The target was alkylmercury lyase from Micrococcaceae.

Target sequence: MTDYELRVIEGCPNTVPALSLFRSALEAAGLPVKRLRVRVVTSERDAQELGFQGSSSFIAAGKDLFPVVPVPAVSCRVYPSAGKMAGVPAFGSLLAAMLESGQEA

Starting binder sequence: MSNNLKIVEKEVIYKGKKIRAPVFELLGFEFLVKKIDENTYELEPVDEDMYEDAIDQDFFGGIPVRLADKDGIIYELFVKNGRLYVKVL

The predicted pose of the binder on its target:
Amino acid sequence: MTDYELRVIEGCPNTVPALSLFRSALEAAGLPVKRLRVRVVTSERDAQELGFQGSSSFIAAGKDLFPVVPVPAVSCRVYPSAGKMAGVPAFGSLLAAMLESGQEA
Amino acid sequence: MSNNLKIVEKEVIYKGKKIRAPVFELLGFEFLVKKIDENTYELEPVDEDMYEDAIDQDFFGGIPVRLADKDGIIYELFVKNGRLYVKVL
């Protein structure tokens, strides 16, 4: 059973859209939305320990669904989405990343 | 030595005009650059449709974005007064 987690920081304007997006992707994948947790990252130490790459990060089984060269920090995050720079990934990218992650389990 | 931002002089279409300018590429997007100080540049997207409204409306909530390129150079992006900047750390 894969655990899903959205990691955010206090004051991030993208938390609500990111949570809605993650729930929608789980539903589309036929996966249990109740398993989705939200973690608020509050310190640089927490960011380092978690490998947190900024708010909002989409996590499956403890791993970032959009791996990058790590710069763990209490920071915001941008994604390329439909030809734009955005605060959340494209839905199709998130769904694809989730399905690919499930195959490696 | 301050070789912080990887700028390439190239031709781009900016506001419907072909120009030759110093360009910084990040996350697959091209930006015109204006040096502000030793390690800080103002970024102007070559394609004006590049931004989500959230970025234009300070979508960071006053919190910078940190990321690295494949060579390990660390950048800090931030928005101030509706303008995008990059600082090389």
């Amino acid at each position: 059973m894969t655990d899903y987690e959205l990691r955010v920081i206090e004051g991030c304007p993208n938390t609500v859209p990111a949570l809605s997006l993650f729930r929608s992707a789980l539903e589309a994948a036929g996966l249990p939305v109740k398993r989705l947790r939200v973690r608020v990252v509050t310190s640089e130490r927490d960011a380092q320990e978690l490998g947190f790459q900024g708010s909002s990060s989409f996590i499956a089984a403890g791993k970032d669904l959009f791996p990058v060269v790590p710069v763990p920090a209490v920071s915001c995050r941008v994604y390329p989405s439909a030809g734009k720079m955005a605060g959340v990934p494209a839905f199709g990218s998130l769904l694809a990343a989730m399905l690919e992650s499930g195959q490696e389990a | 030595m301050s070789n912080n931002l990887k700028i390439v002089e190239k031709e781009v279409i900016y506001k419907g005009k072909k120009i030759r300018a110093p360009v910084f590429e990040l996350l697959g997007f091209e930006f015109l650059v204006k040096k502000i100080d030793e390690n800080t540049y103002e970024l102007e997207p070559v394609d004006e449709d590049m931004y989500e409204d959230a970025i234009d409306q300070d979508f960071f909530g006053g919190i910078p974005v940190r990321l690295a390129d494949k060579d390990g150079i660390i950048y800090e992006l931030f928005v101030k007064n509706g303008r995008l900047y990059v600082k090389v750390l």

All structures and binding outcomes here rest on computed models of the complex, not on measurements.

## Mutant 1: E52F/D69L

E52F/D69L ranked worse than the starting design, the first baseline. The binder's Glu52, in a loop, had grazed target Lys84, and its Asp69, on a strand, had grazed target Val69. With both acids replaced by hydrophobic residues, the binder could not be placed reliably, so neither change could be assessed alone.

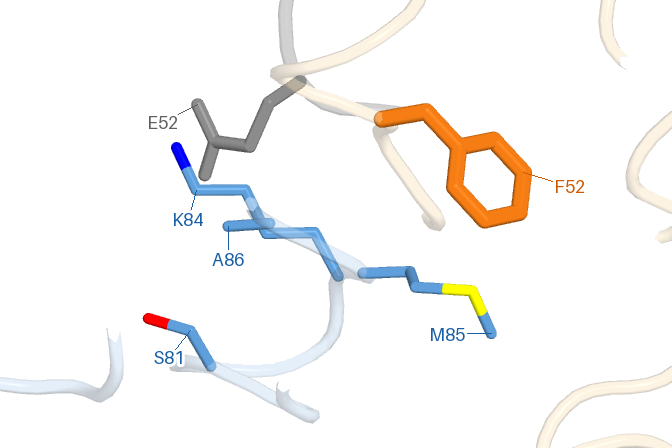
E52F near target Lys84 and Met85, with the old side chain gray, the new one orange and target residues blue. The close-ups each come from a single predicted structure, whose polar contacts are dashed; the description keeps to bonds found in a majority of the models.

## Mutant 2: F29Y/Y51R

F29Y/Y51R was predicted to weaken binding. The binder's Phe29, on a strand, had rested against target Pro80, Gly83, Lys84 and Met85, while Tyr51 had no lasting partner. No dependable complex emerged. An added hydroxyl may have suited that patch poorly, although the arginine could also have been responsible.

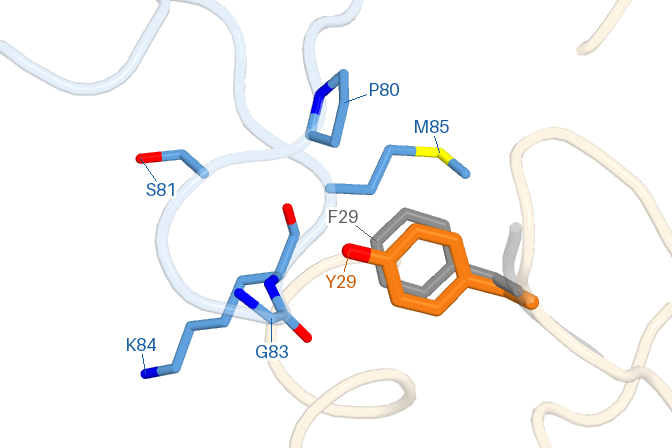
F29Y beside target Pro80, Gly83, Lys84 and Met85.

## Mutant 3: E52P/I63M/V65A

E52P/I63M/V65A left the ranking essentially unchanged. In the binder, Pro52 settled against target Lys84, and Met63 kept target Ile9 but exchanged Ser75 and Cys76 for Val74. Ala65 retained only Cys76 of valine's target partners. Binder Arg66 gained target Val71, while Phe59 lost target Val78. Gains and losses may have cancelled, and the baseline stayed.

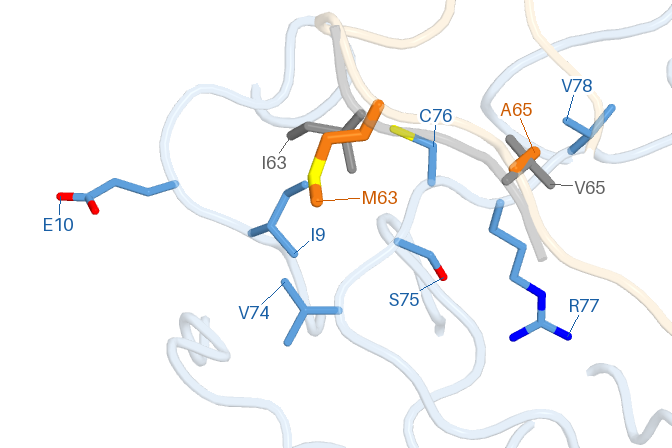
I63M and V65A with target Ile9 and Val74 through Val78.

## Mutant 4: M50A/E52P/V65A

M50A/E52P/V65A ranked better and became the baseline. Where the binder's Met50 had only brushed the target, Ala50 formed a backbone-to-backbone hydrogen bond with target Met85. Binder Pro52 and Leu84 also met Met85, while Ala65 again touched only target Cys76. A small residue and a rigid proline may have helped seat the loop, though the credit could not be divided.

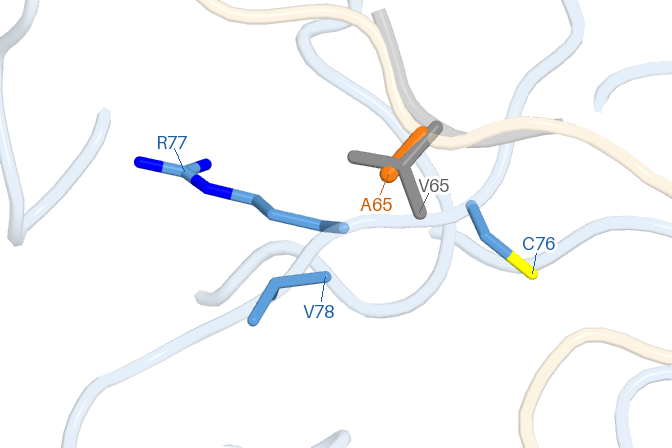
V65A opposite target Cys76, Arg77 and Val78.

## Mutant 5: P64A/L84A

A large predicted weakening of binding followed P64A/L84A. The binder's Ala64 preserved proline's backbone hydrogen bond to target Cys76, but shortening its Leu84 removed a contact with target Met85. Lost hydrophobic packing, a more flexible loop, or both could have accounted for the drop.

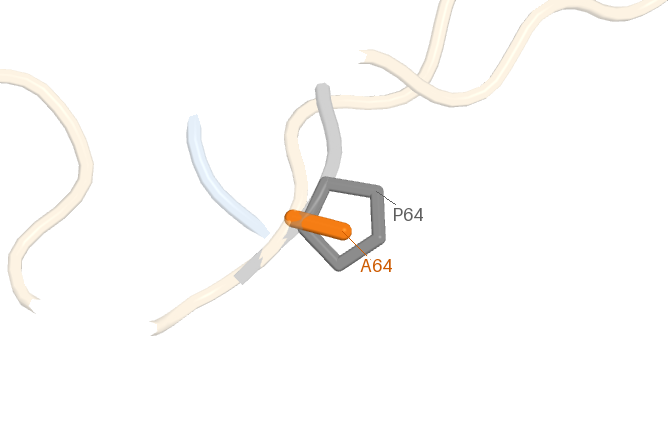
P64A, with no target residue close enough to be drawn.

## Mutant 6: P45R/P64Y/A65M

P45R/P64Y/A65M ranked far worse. The binder's Pro45 had lain at the edge of target Met85, and its Pro64 and Ala65 had both engaged target Cys76. Removing two prolines and adding three long or bulky side chains left no trustworthy binding arrangement, perhaps through crowding or altered backbone shape.

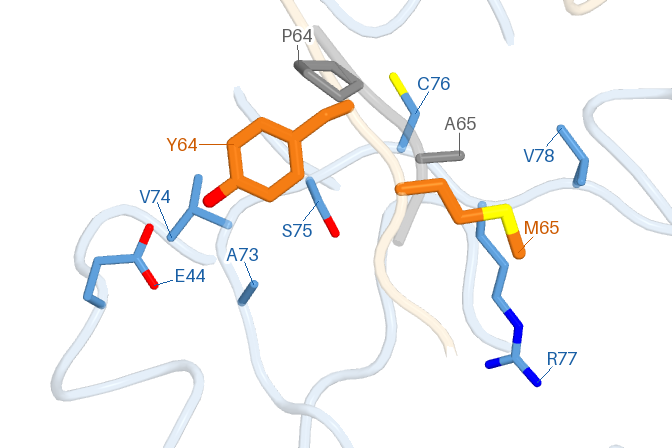
A65M and P64Y near target Ala73 through Val78.

## Mutant 7: A65R/L67F

A65R/L67F was predicted to weaken binding greatly. On one binder strand, Ala65 had sat against target Cys76 and Leu67 had skimmed target Val71. The model gave no reliable placement for the mutant, suggesting that at least one larger side chain did not fit.

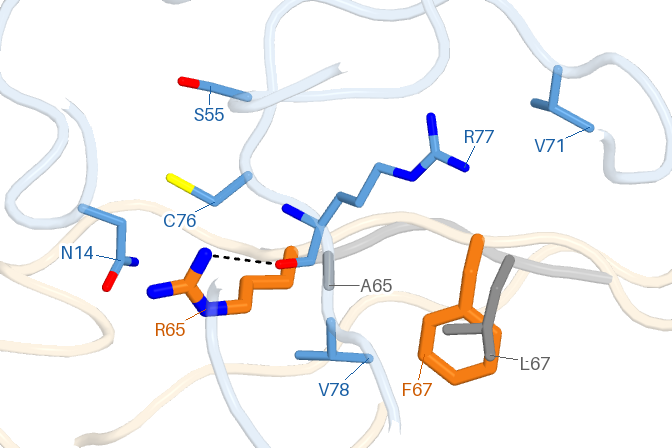
A65R and L67F near target Val71, Cys76, Arg77 and Val78.

## Mutant 8: F60L

F60L was predicted to strengthen binding and was carried forward. In this binder loop, leucine touched target Cys76 and Val78, just as phenylalanine had. The partners alone did not explain the gain, but a smaller, flexible hydrocarbon may have fitted the nonpolar surface better than a flat ring.

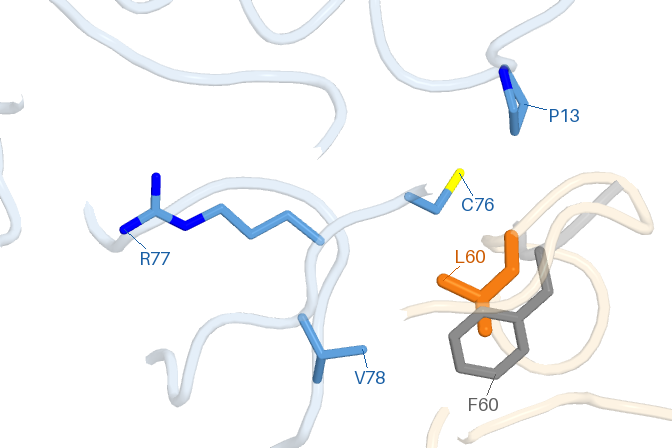
F60L beside target Pro13, Cys76 and Val78.

## Mutant 9: I63E

With I63E, the design ranked far worse. The binder's loop residue Ile63 had lain against target Ile9, Ser75 and Cys76, and glutamate kept all but Ser75. The likely cost was holding a charge, partly stripped of water, against nonpolar neighbors.

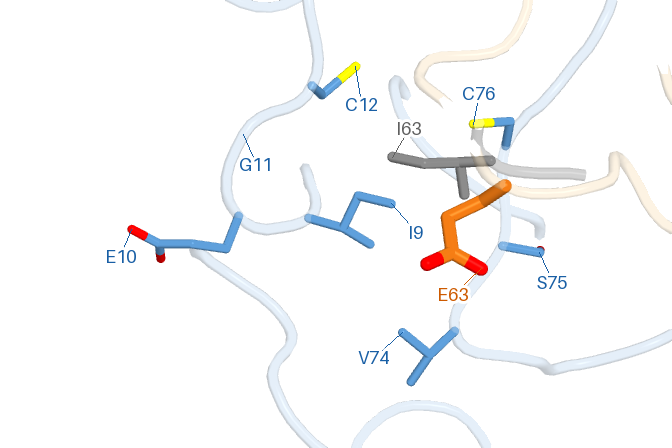
I63E near target Ile9, Ser75 and Cys76.

## Mutant 10: I63M/I73N

I63M/I73N ranked worse than the baseline. The binder's Met63 retained target Ile9, Ser75 and Cys76, and its strand position 73 had no persistent target contact before or after. The contacts left the decline unexplained. Methionine's flexibility or an effect of asparagine on the fold might have contributed.

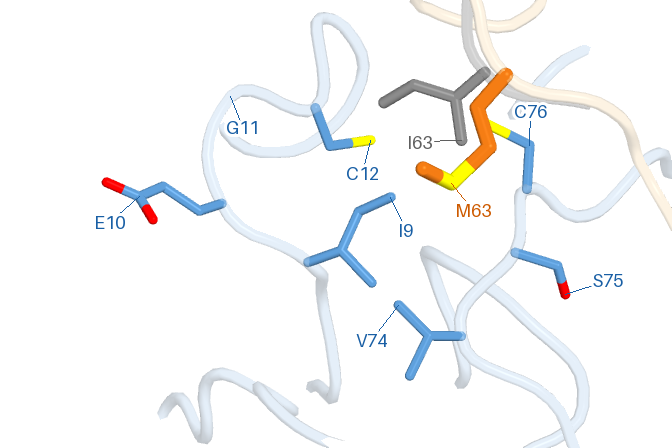
I63M near target Ile9, Ser75 and Cys76.

## Mutant 11: I7K/I74V

Binding was predicted to strengthen with I7K/I74V, and both changes entered the baseline. The binder's loop position 7 remained without a stable target partner, while its Val74, one carbon smaller than isoleucine, still met target Val71. No new contact accounted for the improvement, and neither change was tested separately.

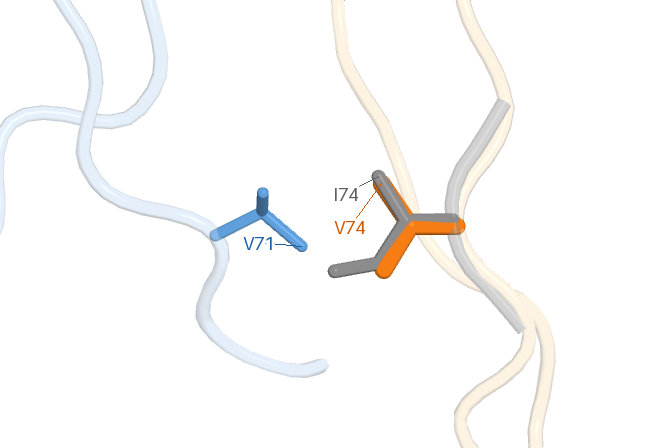
I74V opposite target Val71.

## Mutant 12: A50M

A50M, which restored the binder's original residue, ranked worse. The backbone hydrogen bond to target Met85 survived, but binder Ala65 lost a contact it had by then made with target Arg77. Alanine's advantage therefore seemed to lie beyond that hydrogen bond, perhaps in letting the wider interface settle closer.

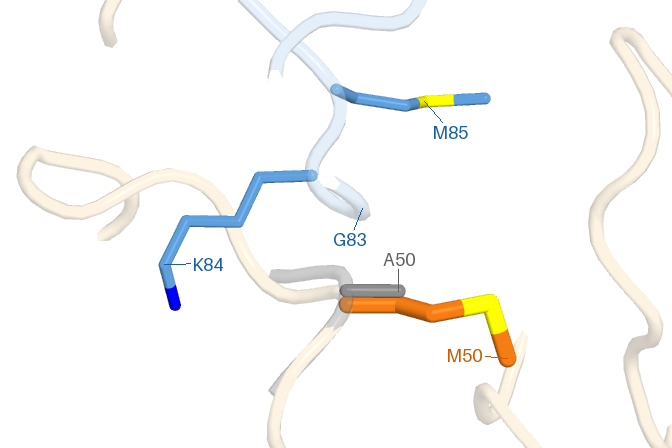
A50M beside target Gly83, Lys84 and Met85.

## Mutant 13: L60I/R66E

L60I/R66E was predicted to weaken binding sharply. The binder's Ile60 kept target Cys76 but lost Val78, and its Glu66 only brushed target Val71, against which arginine had rested. Binder Ala65 also lost target Arg77. Branching nearer the backbone at 60, charge reversal at 66, or both may have loosened this region.

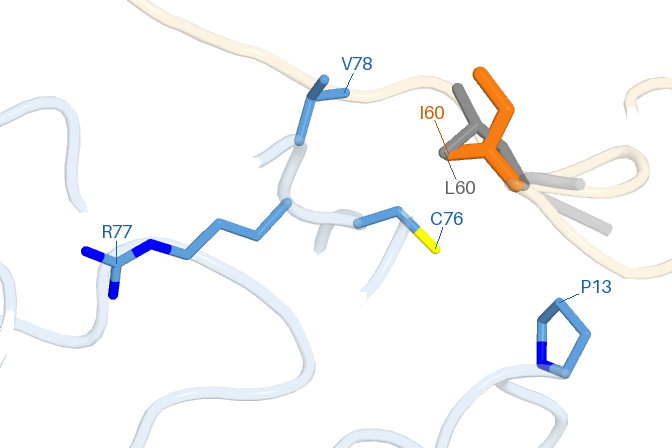
L60I near target Cys76, Arg77 and Val78.

## Mutant 14: P45K

On its own, P45K ranked far worse. The binder's Pro45 had made only marginal contact with target Met85, and lysine made no consistent contact. Yet binder Asp49 and Ala50 lost their hydrogen bonds to target Lys84 and Met85, and binder Leu60 lost target Cys76. The proline probably served to position the loop that followed it.

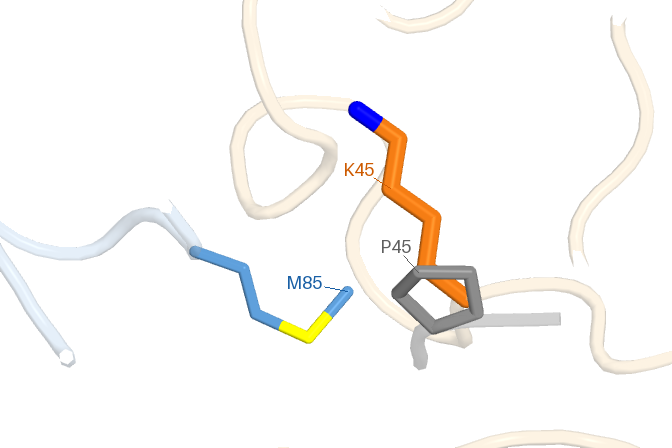
P45K near target Met85.

## Mutant 15: L27I/F29L/Y51K

Weaker binding was predicted for L27I/F29L/Y51K. The binder's Ile27 exchanged target Val78 for Tyr79, Pro80 and Met85, its Leu29 lost target Pro80, and its Lys51 merely grazed target Lys84. Binder Leu77 gained target Met85, but Leu60 lost target Val78. The new contacts apparently did not compensate for reduced cover on Val78 or the missing aromatic rings.

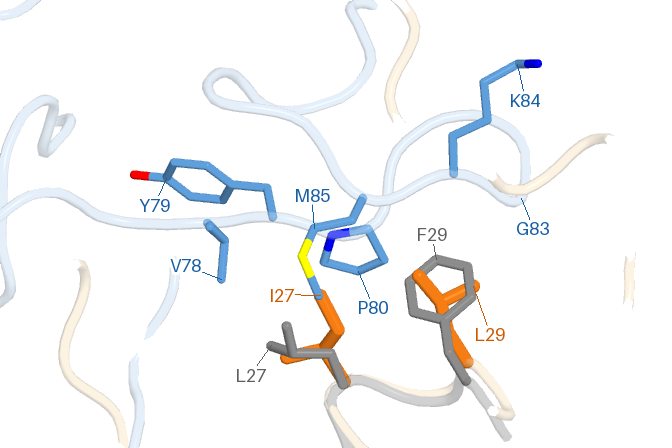
F29L and L27I near target Val78, Pro80 and Met85.

## Mutant 16: L60V/A65L

L60V/A65L ranked far worse. The binder's Leu60 and Ala65 had together covered target Cys76, Arg77 and Val78. Shrinking one and enlarging the other yielded no credible complex, suggesting that hydrophobicity was insufficient without the matching shape.

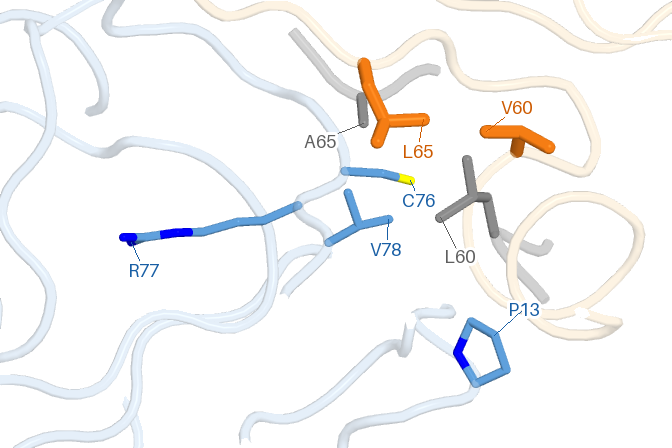
L60V and A65L facing target Cys76, Arg77 and Val78.

## Mutant 17: Y51F/L60E/I63T

For Y51F/L60E/I63T, the prediction was much weaker binding. The binder's Glu60 and Phe51 had no lasting target contacts, whereas Thr63 kept isoleucine's partners. Binder Asp49 and Asp53 lost target Lys84. Binder Asp58 replaced Phe59 in hydrogen bonding to target Asn14, and binder Leu27 gained target Met85. A charge facing nonpolar target Cys76 and Val78 was a plausible, though unisolated, cause.

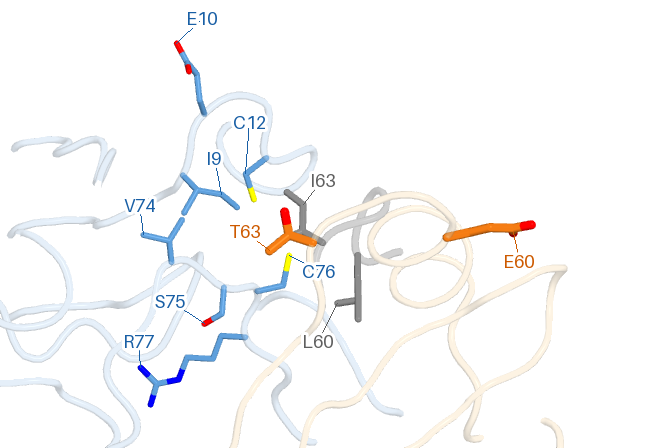
I63T and L60E near target Ile9, Ser75 and Cys76.

## Mutant 18: P52V

P52V ranked far worse. The binder's Pro52 had lain against target Met85, but valine met Lys84 instead. Binder Asp53 lost both its packing and its salt bridge with target Lys84, and binder Leu60 lost target Cys76. Proline's constrained backbone had probably kept the loop and its aspartate in position.

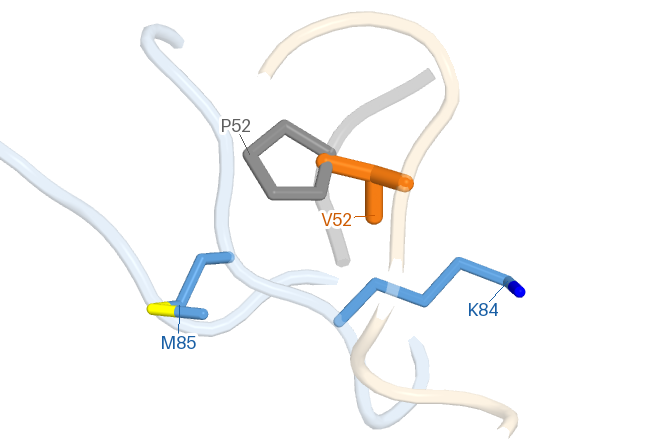
P52V beside target Lys84 and Met85.

## Mutant 19: Y51F/L60N

Y51F/L60N was predicted to weaken binding substantially. The binder's Phe51 only skimmed target Met85, and its Asn60 lost target Cys76 and Val78. Binder Phe59 gave up target Asn14 and Ala86, and binder Leu84 gave up target Met85. Even an uncharged polar residue seemed unsuitable at 60, although Y51F, shared with mutant 17, could have contributed.

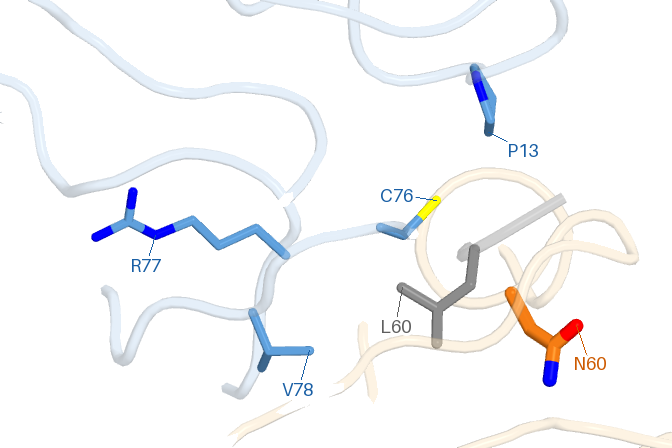
L60N near target Cys76, Arg77 and Val78.

## The overall best design

Mutant 11 was the best design, carrying I7K/M50A/E52P/F60L/V65A/I74V. It ranked far better than the start, and its interface was predicted with confidence.

Final binder sequence: MSNNLKKVEKEVIYKGKKIRAPVFELLGFEFLVKKIDENTYELEPVDEDAYPDAIDQDFLGGIPARLADKDGIVYELFVKNGRLYVKVL

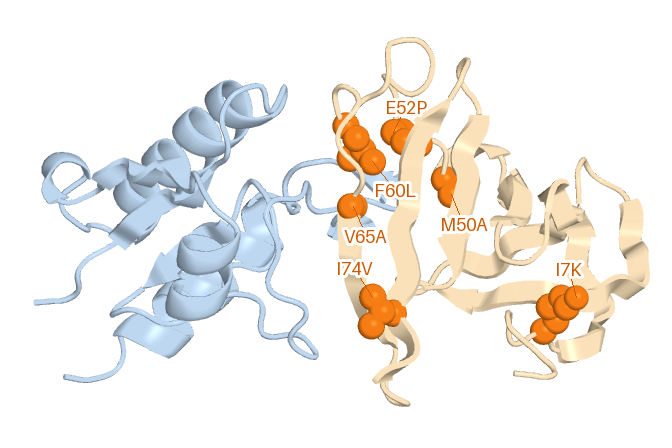
The final complex, with the target pale blue, the binder pale orange and side chains that differ from the start as orange spheres.

## What the target wanted

Around target Cys76 to Val78, the predictions favored closely fitted nonpolar side chains: binder Leu60, Ile63 reaching to target Ile9, and a small residue at 65. Binder Pro64 supplied a backbone hydrogen bond to Cys76, and Phe59 both covered target Val78 and hydrogen bonded through its backbone to target Asn14. Nearby, binder Arg66 and Val74 met target Val71.

Around target Lys84 and Met85, they favored hydrophobic cover from binder Phe29, Phe31 and Leu84, together with a well-positioned loop. That meant prolines at binder positions 45 and 52 and alanine at 50, in a design where Asp49 and Ala50 made backbone hydrogen bonds and Asp53 formed a salt bridge to Lys84.

The clearest things to avoid, as predicted from single changes, were a negative charge at binder position 63, a return to larger residues at 50 or 60, and loss of Pro45 or Pro52. Combined changes also argued, less directly, against polar, charged or beta-branched residues at 60, bulk at 65, and replacement of Phe29, Pro64, Arg66 or Leu84.